A phenylalanine, with a leucine and an arginine close by on the same helix, marks the binding site on a TonB-like protein from Sphingomonas. This note follows single substitutions in a 73-residue minibinder directed at that site. All structures and binding effects described here are predicted by computation, and none has been measured.

The target sequence, possibly one domain of the protein, is: MLLTMSGAVALVAVEPKEVGDTLTWVTTEDYPFEALRAGMEGMTAVQLRISAEGRPSGCAVTVSSGHKLLDDTTCNLLLLRGRFEPARDQMGQPVSSVYSRRVRWQLPKDDEGERIKLGAPQPYSFIYEYDVSEAGLIENCKVAWGSGAAPGADPCGGSERVRMEPFRDAAGKPVRKHVTFRNSLTVEDAVETGGGAASAEAERGSPAPR

The starting binder sequence is: QQFVRLSRKQYRAAKKLTKQLFKKASKVLGVPGSEDNLPELPNAEVFQALEREKDKEFKEILREDNEERRRRQ

Co-folded model of the target and the binder:
Amino acid sequence: MLLTMSGAVALVAVEPKEVGDTLTWVTTEDYPFEALRAGMEGMTAVQLRISAEGRPSGCAVTVSSGHKLLDDTTCNLLLLRGRFEPARDQMGQPVSSVYSRRVRWQLPKDDEGERIKLGAPQPYSFIYEYDVSEAGLIENCKVAWGSGAAPGADPCGGSERVRMEPFRDAAGKPVRKHVTFRNSLTVEDAVETGGGAASAEAERGSPAPR
Amino acid sequence: QQFVRLSRKQYRAAKKLTKQLFKKASKVLGVPGSEDNLPELPNAEVFQALEREKDKEFKEILREDNEERRRRQ
Repeated sequence: MLLTMSGAVALVAVEPKEVGDTLTWVTTEDYPFEALRAGMEGMTAVQLRISAEGRPSGCAVTVSSGHKLLDDTTCNLLLLRGRFEPARDQMGQPVSSVYSRRVRWQLPKDDEGERIKLGAPQPYSFIYEYDVSEAGLIENCKVAWGSGAAPGADPCGGSERVRMEPFRDAAGKPVRKHVTFRNSLTVEDAVETGGGAASAEAERGSPAPR
Repeated sequence: QQFVRLSRKQYRAAKKLTKQLFKKASKVLGVPGSEDNLPELPNAEVFQALEREKDKEFKEILREDNEERRRRQ
């Protein structure tokens, strides 16, 4: 390693120079929707390796935003879209180099007074039973038990039959299996916080129905 | 340092699509209710597929909004 550094180390006399409008390399259109939904924001700092041809050839995250998704997005976009005049040595020859960049992913602050009003969740519970045949077809499907409003995703409902990958045994042979699909939403009284010493007393505080 | 920053309008569009994502996920995953019910989703792979679909829709909204801003200049 040291031998290659002493014989092949090119001193950078002219730093690499960005080509074009660098603001187009990472844009608001690139904000990942998963990150927006999850409220992810932060600053990613990276170091790009720039080849002697002026192209990004590697990307390392030097300071994480705290979110792998944003860090990976930053590197991937800069690797894809970055364009450079390469660095040059004292003889004017193009050489590989490094380039540092920071991208801050930022969301507007919400007004705490603006709240979305949603209806209260309503409980339901459904159990479906069906077979998946050796050909991957759903057969003998039924609602084994149900309460509340029927869910929209119903393996027994009037949708077109779907062919799926069949179950296989250890030898790879298709086999029939019986499937139980449970789908429920439950609503329960919350556990008391800060004031209760024992959960059993919270249960006795509810009158028995008569 | 480059800022990648959504406007309030764009962020509100993202929140609207998030509500649509959860409503569509509840239909696909069999959760009954109105558009006001936002269930906890039990299958991350199905949710991620629906989320990728919304990501494409969101990118189109951003593209159209940015084109509109260019026309106003």

In the starting model, the binder's N-terminal strand pairs with a target strand along R102 to Q106, while two binder helices gather around target F33, L36 and R37. Each step is compared with the working design, the best-ranked sequence up to that point.

Step 1 makes E51→K in the binder's second helix, where the glutamate lies against target F33, E34 and R37 and forms a salt bridge with R37. The result is a large predicted loss. The variant cannot be placed reliably on the target. Lysine would relieve the like-charge pairing with E34, but facing R37 with a positive charge probably costs much more.

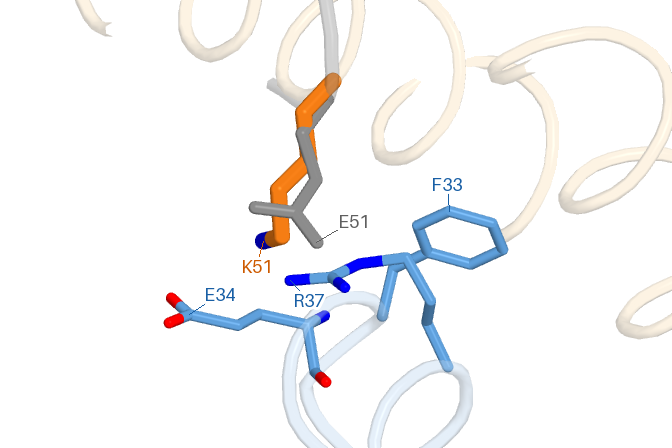
E51→K overlaid on the earlier pose, with the old side chain in gray, the new one in orange, and target F33, E34 and R37 in blue. The close-ups each come from a single predicted structure, whose polar contacts are dashed; the discussion ignores those that don't recur across predictions.

Step 2, D55→F, lies one turn further along that helix. The aspartate rests against target F33 and hydrogen-bonds to its backbone. The variant ranks worse, and its bound position is uncertain. Although a second aromatic ring could in principle stack with F33, it cannot accept the backbone hydrogen bond, which may be the more useful interaction.

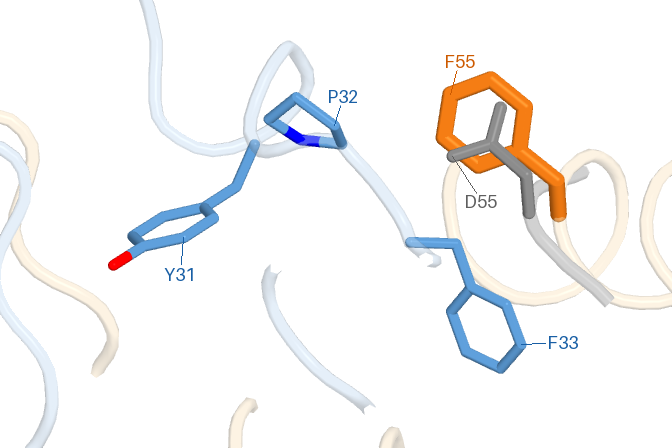
D55→F beside target Y31, P32 and F33.

In step 3, K27→E reverses a charge on the binder's first helix, at a position with no persistent target contact. The ranking is essentially unchanged. Glutamate finds no steady partner either, which likely explains the indifference, and K27 stays.

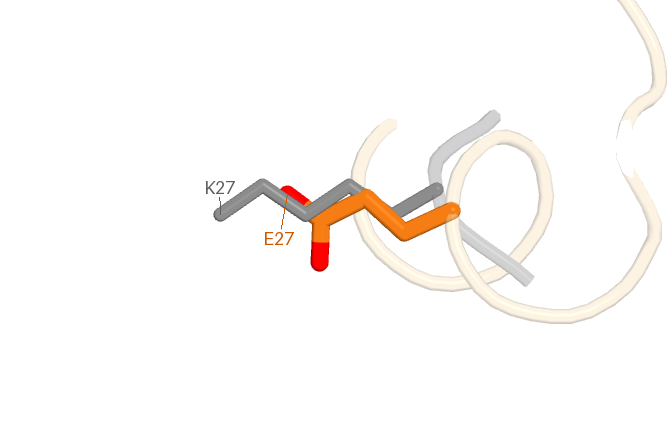
K27→E, with no target residue near enough to draw.

Step 4 introduces V4→Y in the binder's strand. The valine side chain nestles among target V26, T28 and W105, while its backbone pairs with R104 and Q106. This variant underperforms badly in silico and has no well-defined pose. A compact, β-branched residue suits a strand, and the much larger tyrosine probably cannot enter this space without prying the paired backbones apart.

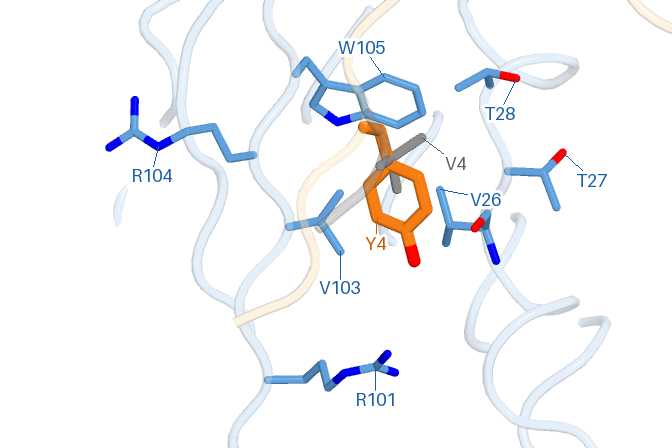
V4→Y among target V26, T27, T28, R101, V103, R104 and W105.

Step 5, L62→Y, replaces a leucine of the second helix that leans on target E29. A large predicted loss follows. With no dependable model of the complex, the cause can only be inferred, but a long, rigid ring may crowd the target surface around E29.

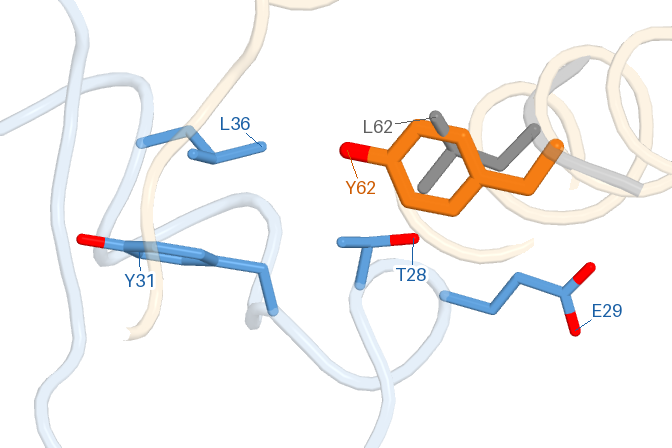
L62→Y overlaid on the earlier pose, near target T28, E29, Y31 and L36.

Step 6 returns to the binder glutamate that bridges to target R37 and touches F33 and E34, this time with E51→Q. The variant ranks far worse and yields no trustworthy placement. Because glutamine keeps nearly the same size and shape while dropping the charge, the result points to the salt bridge as the main contribution of E51.

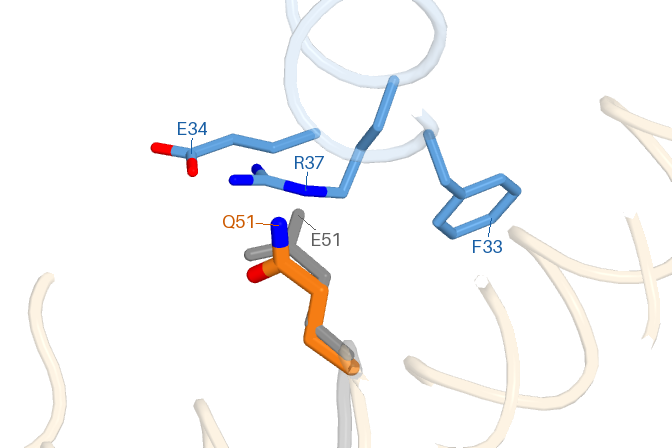
E51→Q overlaid on the earlier pose, with target F33, E34 and R37.

In step 7, N66→L alters an asparagine late in the second helix that hydrogen-bonds to target E29. The predicted loss is large, and the binder's position is left unresolved. Leucine generally favors helices, but its side chain cannot form hydrogen bonds, so it is plausibly a poor match for this polar edge of the site.

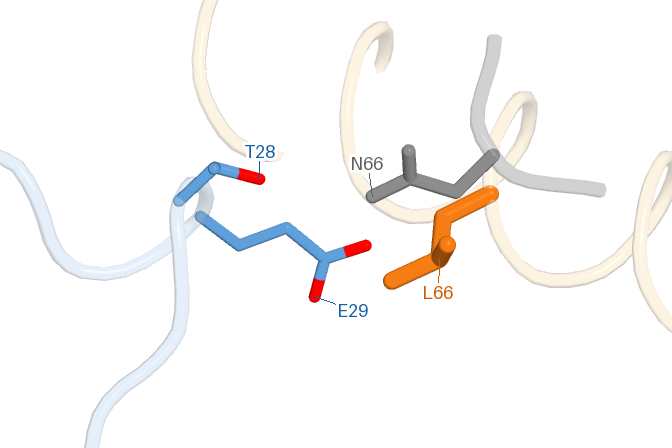
N66→L overlaid on the earlier pose, next to target T28 and E29.

Step 8, E51→Y, puts an aromatic residue in place of the glutamate lying across target F33, E34 and R37. It underperforms by a wide margin in silico, again without a reliable pose. Positive, neutral polar and aromatic replacements have now all fared poorly, and their shared lack of a carboxylate for R37 is the simplest explanation. The starting sequence remains the working design.

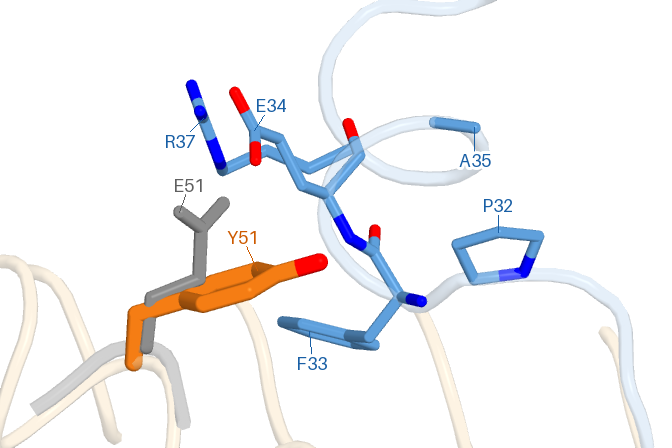
E51→Y overlaid on the earlier pose, with target P32, F33, E34, A35 and R37.

Step 9 makes A14→G in the first helix, removing a methyl group that touches target L36. This brings a large predicted gain, and G14 enters the working design. The glycine only grazes target F33 and L36, but other binder residues gain contacts: L6 with target L107, Y11 with L36, and L21 with F33. Glycine usually destabilizes a helix, so the benefit probably comes from clearance, which would let the surrounding side chains settle more closely onto the hydrophobic patch.

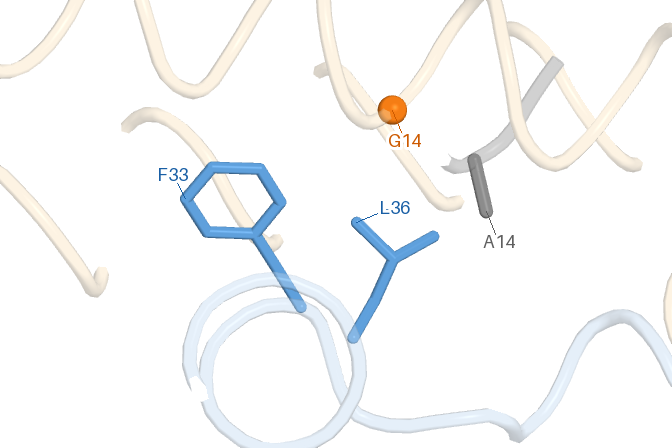
A14→G facing target F33 and L36.

Step 10, L29→I, changes a first-helix leucine that only brushes target P155. The variant ranks about level with the working design. Isoleucine makes a similarly faint contact with target A153, and binder K59 gains a hydrogen bond to the backbone of target Y31. Position 29 seems too peripheral for branching to matter, and leucine is retained.

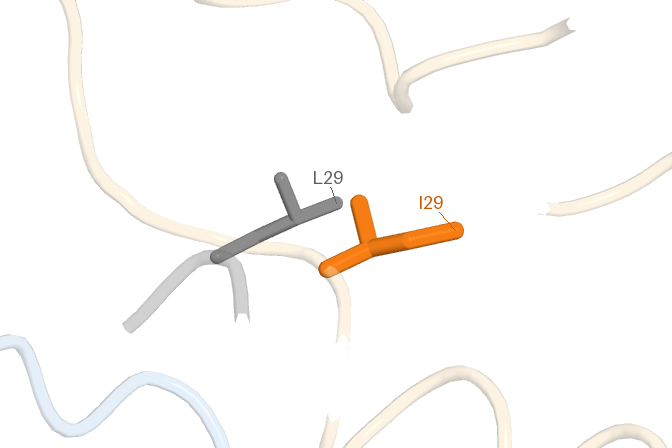
L29→I, with no target residue within drawing distance.

In step 11, Q2→N shortens a side chain in the binder's strand. The glutamine touches target L23 and hydrogen-bonds to R101 and to the backbones of L23 and V26, while its main chain pairs with R102 and R104. No appreciable change is predicted. Asparagine keeps the strand pairing and the bonds to V26 and R101, trades L23 for the backbone of target T22, and lies against V26 and V103. Binder Q1, V4 and K59 also add contacts. Either amide appears able to serve this polar niche, and Q2 is kept.

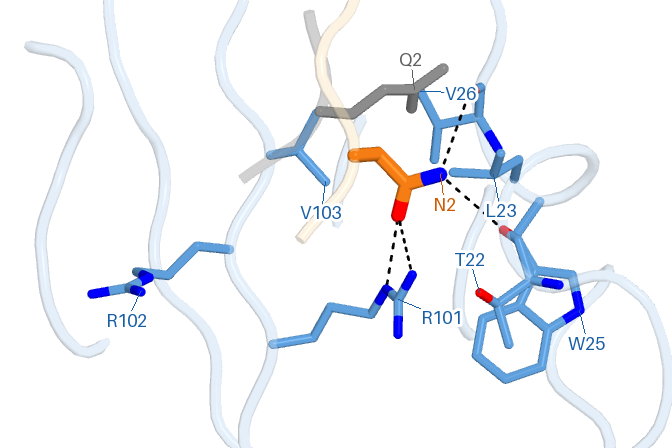
Q2→N among target T22, L23, W25, V26, R101, R102 and V103.

Step 12 places L6→Y in the loop between the binder's strand and first helix. The leucine sits among target Y31, L36 and L107 and shares a backbone hydrogen bond with Q106. The variant ranks far worse, and no clear bound arrangement emerges. This hydrophobic recess likely fits leucine too closely to take a longer ring with a polar tip.

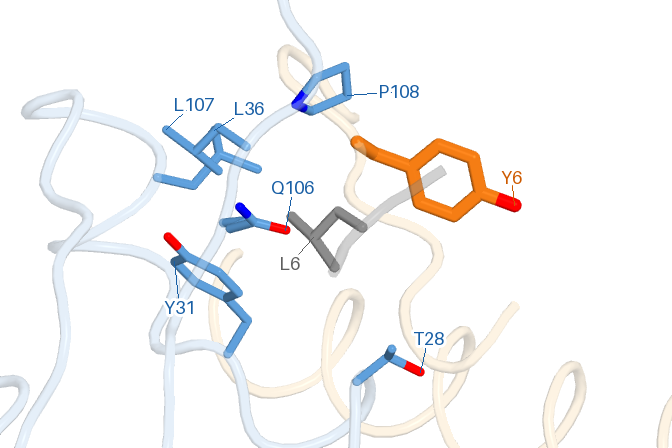
L6→Y overlaid on the earlier pose, with target T28, Y31, L36, Q106, L107 and P108.

Step 13, L62→V, revisits the second-helix leucine resting on target E29. The variant outperforms the working design in silico, so V62 is carried forward with G14. Valine contacts both target T28 and E29, although binder N66 loses its hydrogen bond to E29, suggesting that this particular bond is dispensable. Taken with the tyrosine result, the gain implies that a compact side chain at position 62 helps the helix seat against the target.

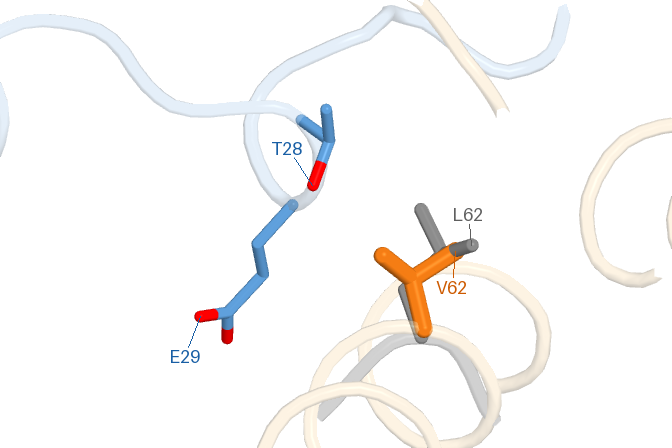
L62→V near target T28 and E29, with the previous binder overlaid on the new pose.

In step 14, E35→Q neutralizes a binder loop residue that has no lasting contact with the target. The predicted effect is negligible. Glutamine likewise makes no steady contact, and binder R8 ceases to lie against target P108 at no evident cost. The working design keeps E35.

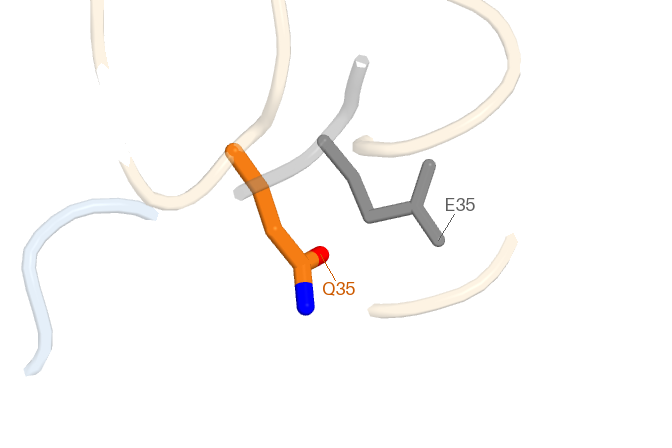
E35→Q, with the previous binder overlaid on the new pose and no target residue close enough to show.

Step 15 applies L6→Y to the design that now carries V62. Here the leucine touches target T28 as well as Y31, L36 and L107, and its backbone still bonds to Q106. Once more the predicted loss is large. This time the tyrosine can be placed: it contacts Y31, L36, L107 and P108 and hydrogen-bonds to the Y31 backbone. However, the T28 contact and the backbone bond to Q106 disappear, and binder R8 loses P108. The ring seems to fit only by pulling the end of the binder's strand out of position.

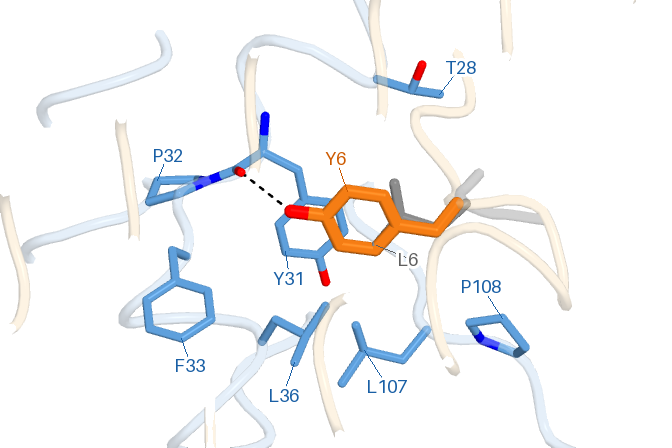
L6→Y with target T28, Y31, P32, F33, L36, L107 and P108, the previous binder overlaid on the new pose.

Step 16 makes L41→G at a binder loop position with no sustained target contact. The variant ranks better and becomes the working design. Glycine has no steady contact of its own, but binder E35 now lies against target R37 and forms a salt bridge with it. Added backbone freedom may let the loop bring E35 into reach, although the contacts alone do not establish that mechanism.

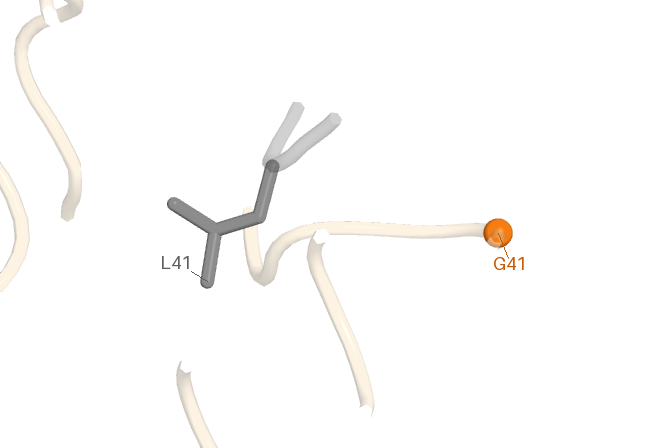
L41→G, with the previous binder overlaid on the new pose and no target residue near enough to draw.

The best design overall combines A14→G, L62→V and L41→G. It ranks far better than the start, and its interface is predicted with confidence.

Its sequence is: QQFVRLSRKQYRAGKKLTKQLFKKASKVLGVPGSEDNLPEGPNAEVFQALEREKDKEFKEIVREDNEERRRRQ

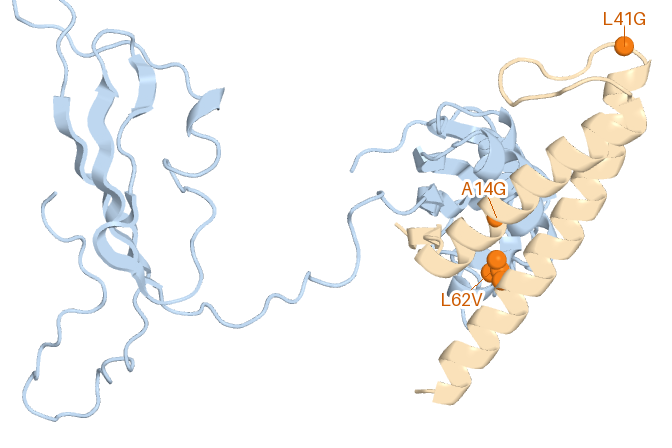
The whole final complex, with the target in pale blue, the binder in pale orange, and the substitutions A14→G, L41→G and L62→V as orange spheres.

The predictions favor a binder that pairs a short strand with target R102 to Q106 and anchors it with closely fitting side chains. These are an amide at binder position 2, valine at 4 against target V26 and W105, and leucine at 6 among target Y31, L36 and L107. Binder Y11, L17 and F58 cover the patch formed by target F33 and L36, with glycine at 14 apparently leaving room for a close approach. Compact valine is preferred at 62, opposite target T28 and E29.

Around this core, the predictions favor glutamate at binder position 51 for target R37, aspartate at 55 for the backbone of target F33, and a polar residue at 66, where asparagine hydrogen-bonds to target T28 in the final model. Glycine at 41 is also favored, possibly because it lets binder E35 reach R37. The changes to avoid are aromatic bulk at binder positions 4, 6, 55 and 62, a hydrophobic replacement at 66, and loss of the negative charge at 51.